Biochemist: The site on this target poses a mixed chemical problem. Arginines and a histidine sit among small polar side chains, with greasy patches and a tyrosine between them. A binder has to cover the greasy parts without leaving the charges unanswered. The target is a winged helix-turn-helix transcriptional regulator from Undibacterium, a fold that typically binds DNA, and the binder is a small helical protein.

Target sequence: MCRSVQDDSDLAYVALAKHFAMLAEPTRLRILYLLRDQELNVGALAQQCHCSQANISRHLHALTQHGMLRREARGNTVYYQAMDSSVYVLCTLACDKLSQQSQQQAALFGAVRPGAD
Starting binder: GADDLIDEFIDIIKDDLTKEQRKKAKKYKKDNPKEFLKFIKNLVEEADEDETDEDIGDLLQFYIENHNGFDPKFSSKAKKKLATFARNVAKALA

Structural biologist: Everything we say about structure and binding here is a model's prediction; it is plausible, but no experiment has checked it. In the starting model, binder helices 3 and 4 make most of the contacts. F39 and L43 cover target Q53, A54 and S57, E51 and E65 pair with target R58 and R71, and F62 lies over L60, H61 and Y80.

Biochemist: Take the mutant with A47L, in the loop after helix 3, and N66Q, on helix 4. How does it fare?

Structural biologist: It ranks far worse, so the starting design stays the current lead. N66 touches target V42 and Y80 and hydrogen-bonds to R71 and Y80, while A47 only grazes R58. With both changes, the model no longer settles on a placement for the binder. Perhaps the longer Q66 fits poorly in a crowded spot, but L47 could be equally to blame.

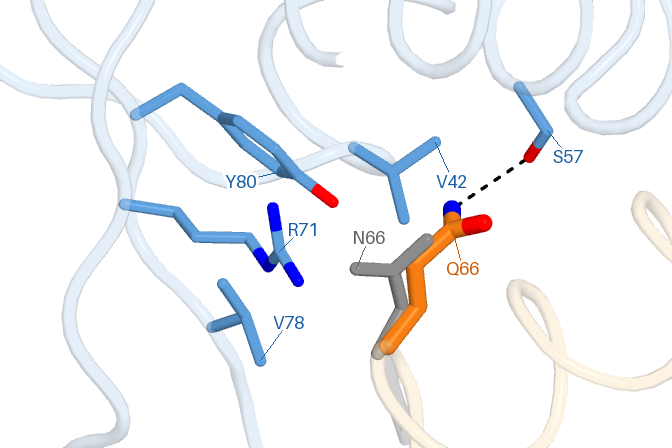
Binder change N66Q near target V42, S57, R71, V78 and Y80, with the old side chain in gray, the new one in orange and target residues in blue. Each close-up shows one of several predicted models, with close polar atoms joined by dashes; some don't hold up in repeat predictions, and the text doesn't count them.

Biochemist: What about N42D on helix 3 together with N68T near the end of helix 4?

Structural biologist: This mutant ranks better and becomes the current lead. D42 still rests against target S52, and T68 keeps the backbone-to-backbone hydrogen bond with N76. The listed contacts are the same before and after, so they don't explain the gain or say which change matters.

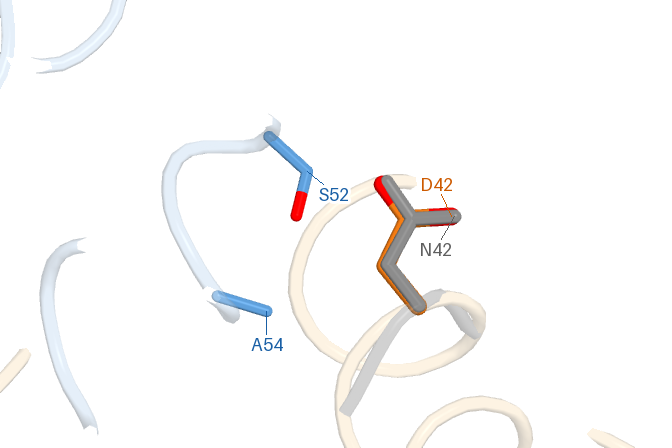
Binder change N42D beside target S52 and A54.

Biochemist: On that lead, E46L on helix 3 is paired with F62L on helix 4. What does the model say?

Structural biologist: The modelled interaction gets much weaker, and the lead stands. E46 hydrogen-bonds to target S52; L46 merely comes near it. F62 covers S57, L60, H61 and Y80, whereas L62 reaches only H61 and R71. A likely reason is that leucine can't replace the glutamate's polar contact, though the smaller side chain at 62 may cost something too.

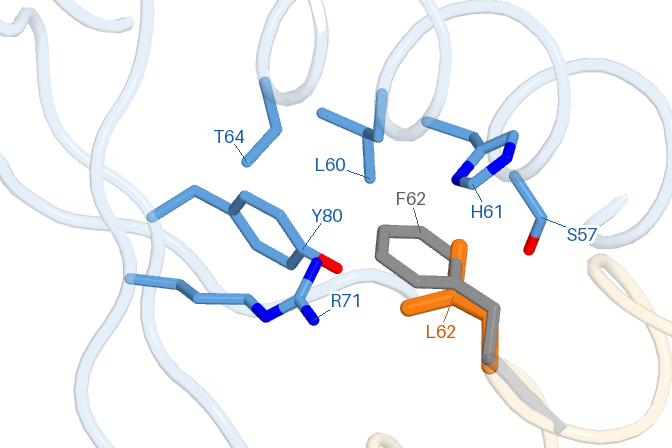
Binder change F62L near target S57, L60, H61, T64, R71 and Y80.

Biochemist: And F39H on helix 3, with E51D in the loop that follows?

Structural biologist: It is far less likely to bind, by the model, and is not carried forward. F39 lies against target Q53, A54 and S57, and E51 forms a salt bridge with R58. The mutant gets no reliable placement, so its new contacts can't be read. Histidine is more polar than phenylalanine and probably suits the greasy part of this patch less well, but the shorter acid at 51 may also contribute.

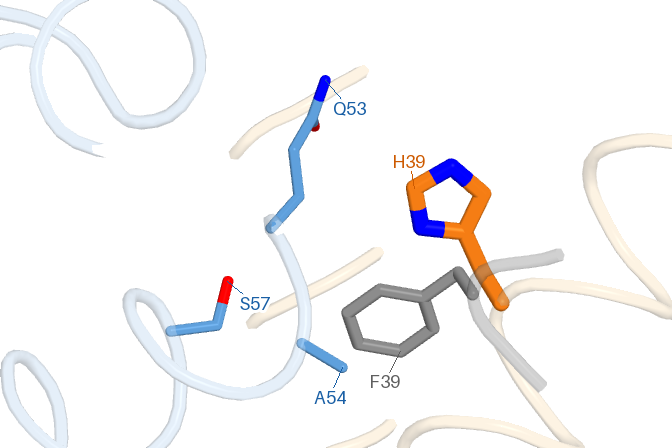
Binder change F39H near target Q53, A54 and S57.

Biochemist: Now two changes on helix 4: F62M and N66D.

Structural biologist: The pair is predicted to boost binding, and this mutant is the new current lead. M62 keeps S57, L60 and H61 but gives up Y80. D66 holds on to V42, Y80 and the backbone hydrogen bond to T77, and adds a salt bridge with R71. The new charge pairing is a plausible source of the gain, although the two changes are not separated here.

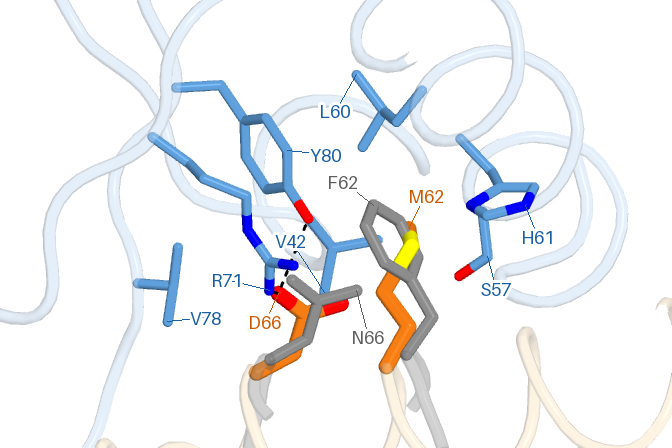
Binder changes N66D and F62M near target V42, S57, L60, H61, R71, V78 and Y80.

Biochemist: Does L59N do anything when combined with H67K, both on helix 4?

Structural biologist: Yes, it ranks far worse, so the lead is unchanged. L59 nestles against target S57, R58 and H61; N59 is left with only slight contact to all three. K67 retains the hydrogen bond to Q53 that H67 makes. The inference is that a polar, smaller side chain fills the spot at 59 poorly, with K67 a less obvious suspect.

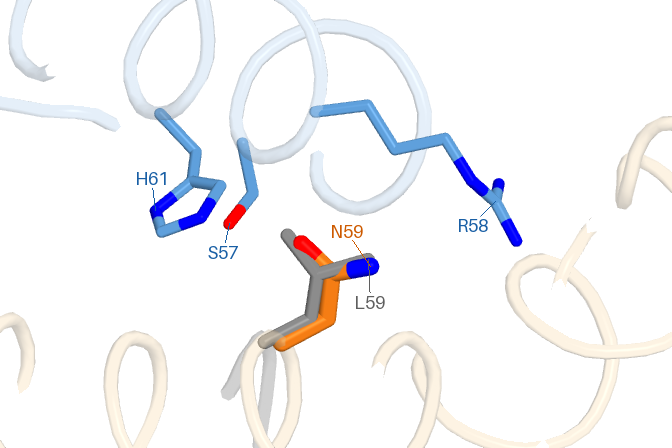
Binder change L59N near target S57, R58 and H61.

Biochemist: How about D66F on helix 4 with G69T, just past its end?

Structural biologist: The modelled interaction is much weaker, and the lead remains. D66 has its salt bridge with target R71 and hydrogen bonds to T77 and Y80, while G69 passes close to A73, G75, N76 and T77. The mutant has no dependable placement. F66 cannot pair with R71's charge, which probably hurts, but T69 also adds bulk in a close spot.

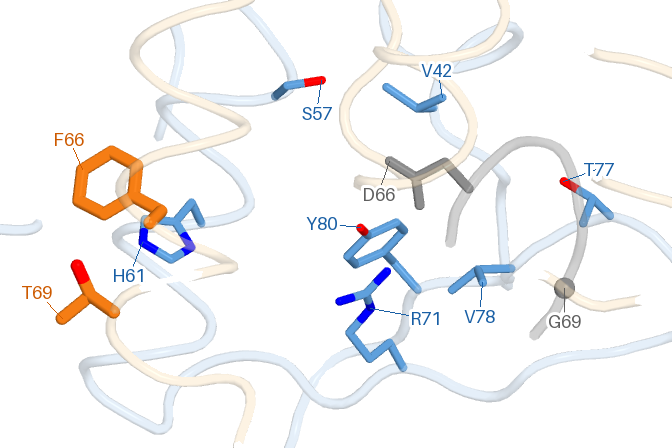
Binder changes D66F and G69T, laid onto the earlier design's pose, near target V42, S57, H61, R71, T77, V78 and Y80.

Biochemist: Then F39L and L43I, both on helix 3.

Structural biologist: Binding is predicted to diminish sharply, and the mutant is dropped. L39 still covers target Q53 and A54 but loses S57. I43 keeps both its contact with A54 and its backbone hydrogen bond to R58. That points towards the smaller, non-aromatic side chain at 39, without proving it.

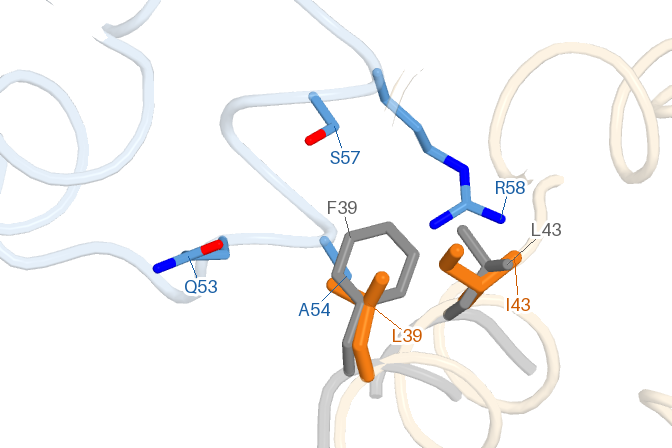
Binder changes F39L and L43I near target Q53, A54, S57 and R58.

Biochemist: What happens with E46N on helix 3 and G69S in the loop after helix 4?

Structural biologist: This one ranks far worse, leaving the lead in place. N46 loses the hydrogen bond to target S52 and only skims R58. S69 gains one to the backbone of G75 and touches N76 and T77, yet neighbouring T68 loses its backbone bond with N76. Asparagine is shorter than glutamate, which may be why S52 goes unmet; the shift around 69 may matter as well.

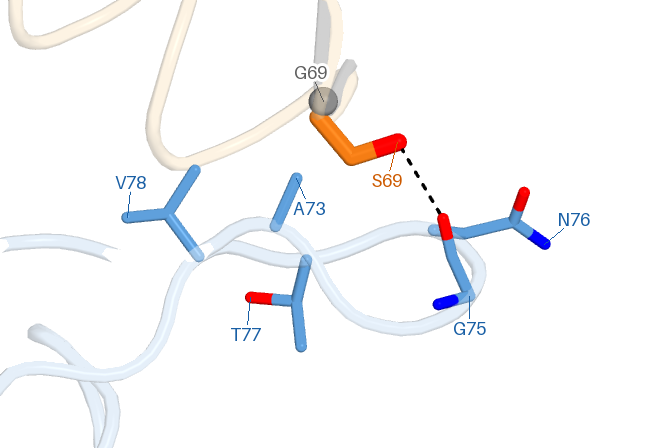
Binder change G69S near target A73, G75, N76, T77 and V78.

Biochemist: Consider D66N with T68N, again on helix 4.

Structural biologist: The mutant ranks worse and doesn't replace the lead. N66 keeps its contacts with V42, Y80 and T77, but a neutral hydrogen bond to R71 takes the place of the salt bridge. N68 preserves the backbone bond with N76. Losing the negative charge opposite R71 is the likeliest reason, though N68 isn't ruled out.

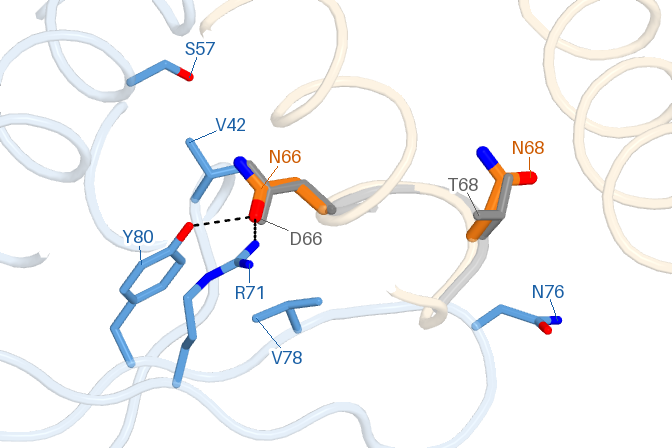
Binder changes D66N and T68N near target V42, S57, R71, N76, V78 and Y80.

Biochemist: And Y63M with T68R on the same helix?

Structural biologist: It is less likely to bind, by the model, so the lead holds. Y63 has only a marginal contact with target Q53, and M63 has no steady one. R68 keeps the backbone bond with N76, while D58 lets go of H61. These differences are small and don't clearly explain the drop.

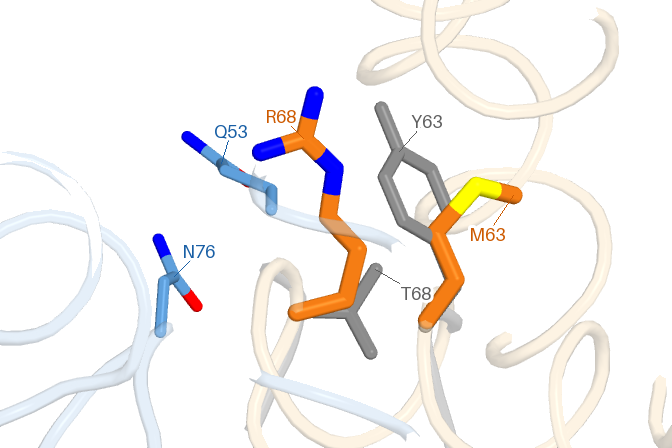
Binder changes T68R and Y63M near target Q53 and N76.

Biochemist: L43I comes up again, this time with L59M on helix 4.

Structural biologist: The modelled interaction gets weaker, and the pair is not kept. I43 again matches L43's contacts with A54 and R58. M59 stays on R58 and H61 but leaves S57, as does M62. Leucine may simply have the better shape at 59, but I43 can't be cleared.

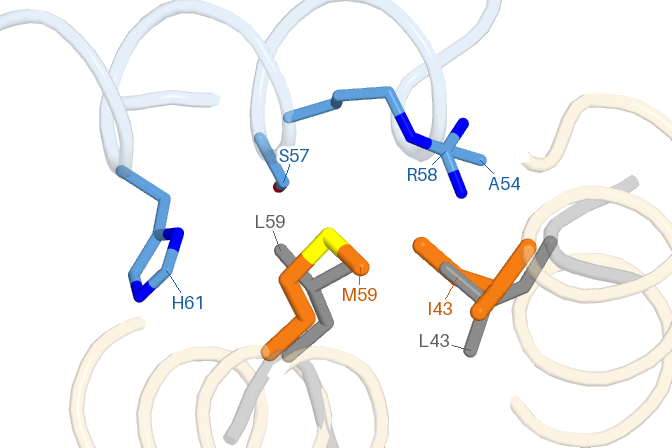
Binder changes L59M and L43I near target A54, S57, R58 and H61.

Biochemist: What of K29V on helix 2 and D48P in the loop after helix 3?

Structural biologist: The mutant ranks better and takes over as the current lead. Neither K29 nor V29 has a steady contact with the target. D48 has none either, whereas P48 rests on R58; E51 loses its packing there but keeps its salt bridge. The new contact at 48 may help, but an effect of V29 within the binder can't be excluded.

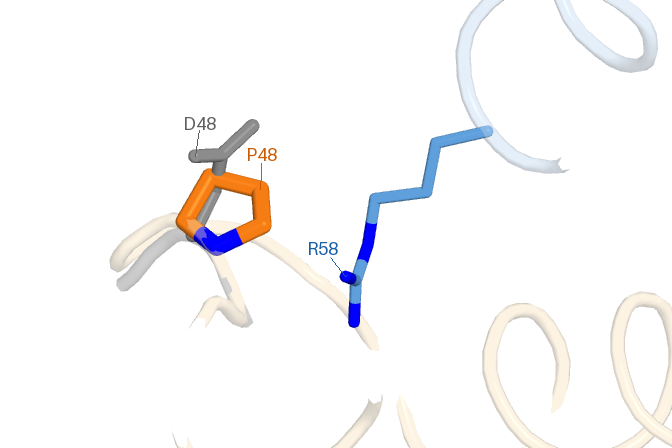
Binder change D48P beside target R58.

Biochemist: Try L59Q with E65K, both on helix 4.

Structural biologist: Binding is predicted to diminish, and the lead stays. Q59 gains a hydrogen bond to S57 and still touches R58, but loses H61. K65 swaps a salt bridge with target R71 for a positive charge beside another positive charge, and D66 loses its own salt bridge there. That repulsion is a reasonable explanation, with Q59 a possible contributor.

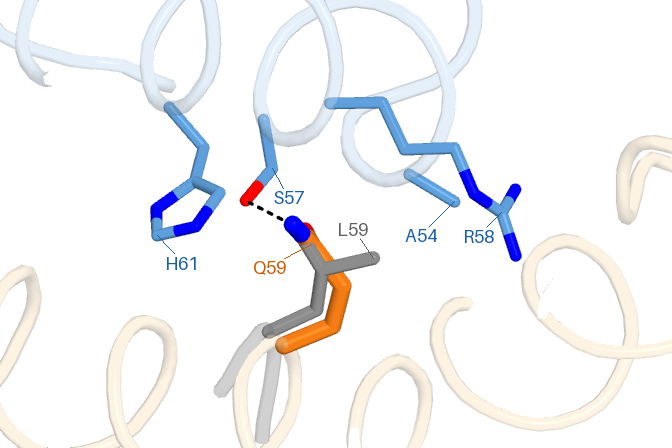
Binder change L59Q near target A54, S57, R58 and H61.

Biochemist: And D42F on helix 3 with G69H past helix 4?

Structural biologist: It ranks far worse, and the lead is untouched. F42 still sits on S52, and H69 even gains contacts with A73, N76 and the backbone of G75. Elsewhere, K24 loses its hydrogen bond to N76, L43 leaves R58 and Y63 leaves Q53. Bulk at both sites may disturb the fit, but the contacts don't settle which change is responsible.

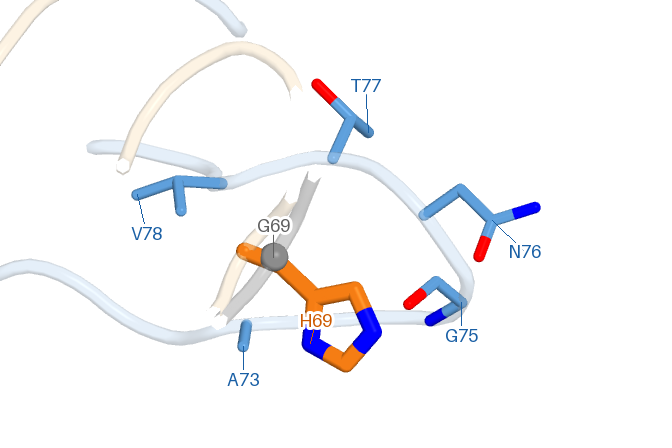
Binder change G69H near target A73, G75, N76, T77 and V78.

Biochemist: How does E35Q on helix 3 do alongside D66P on helix 4?

Structural biologist: It ranks worse and is set aside. E35 is only marginally near Q53, and Q35 has no steady contact. P66 touches T77 and V78 but loses D66's salt bridge with R71 and its hydrogen bonds to T77 and Y80. Proline's lack of charge is a likely part of the problem.

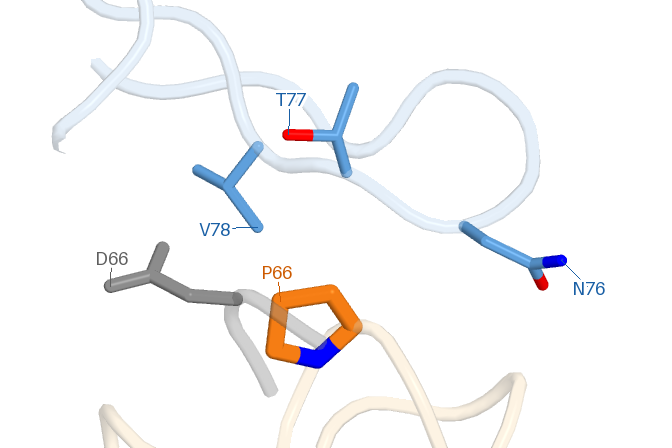
Binder change D66P, with the old binder laid onto the new pose, near target N76, T77 and V78.

Biochemist: Which design stands at the end, and what sets it apart from the start?

Structural biologist: The K29V and D48P mutant does, which also carries N42D, N68T, F62M and N66D. It ranks far better than the start, by the model.

Final binder: GADDLIDEFIDIIKDDLTKEQRKKAKKYVKDNPKEFLKFIKDLVEEAPEDETDEDIGDLLQMYIEDHTGFDPKFSSKAKKKLATFARNVAKALA

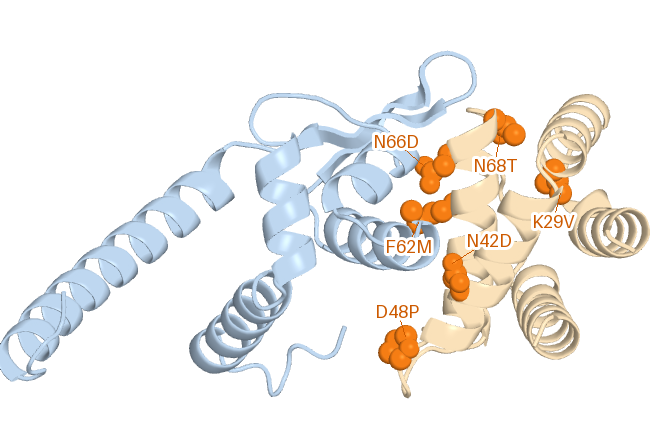
The whole final complex, with the target in pale blue, the binder in pale orange and the side chains that differ from the start as orange spheres.

Biochemist: So what does this target want from a binder?

Structural biologist: The predictions favor acids facing its arginines: D66 and E65 towards R71, and E51 towards R58. At 66, glutamine, phenylalanine, asparagine and proline all appear in losing mutants, so the aspartate looks well supported. Avoid a positive charge at 65.

They also favor a large aromatic at 39, over Q53, A54 and S57, and leucine at 59, against S57, R58 and H61. Every replacement tried at either position sits in a losing pair. At 46, glutamate's hydrogen bond to S52 seems worth keeping, since both leucine and asparagine lose it. Methionine at 62 works alongside D66, and proline at 48 offers R58 a compact surface.

Near N76, keep glycine at 69: threonine, serine and histidine all come with large predicted losses. T68 is the best choice seen, though its backbone bond survives other side chains, so the reason is unclear. Since the changes come in pairs, these are leanings to test one position at a time, not settled rules.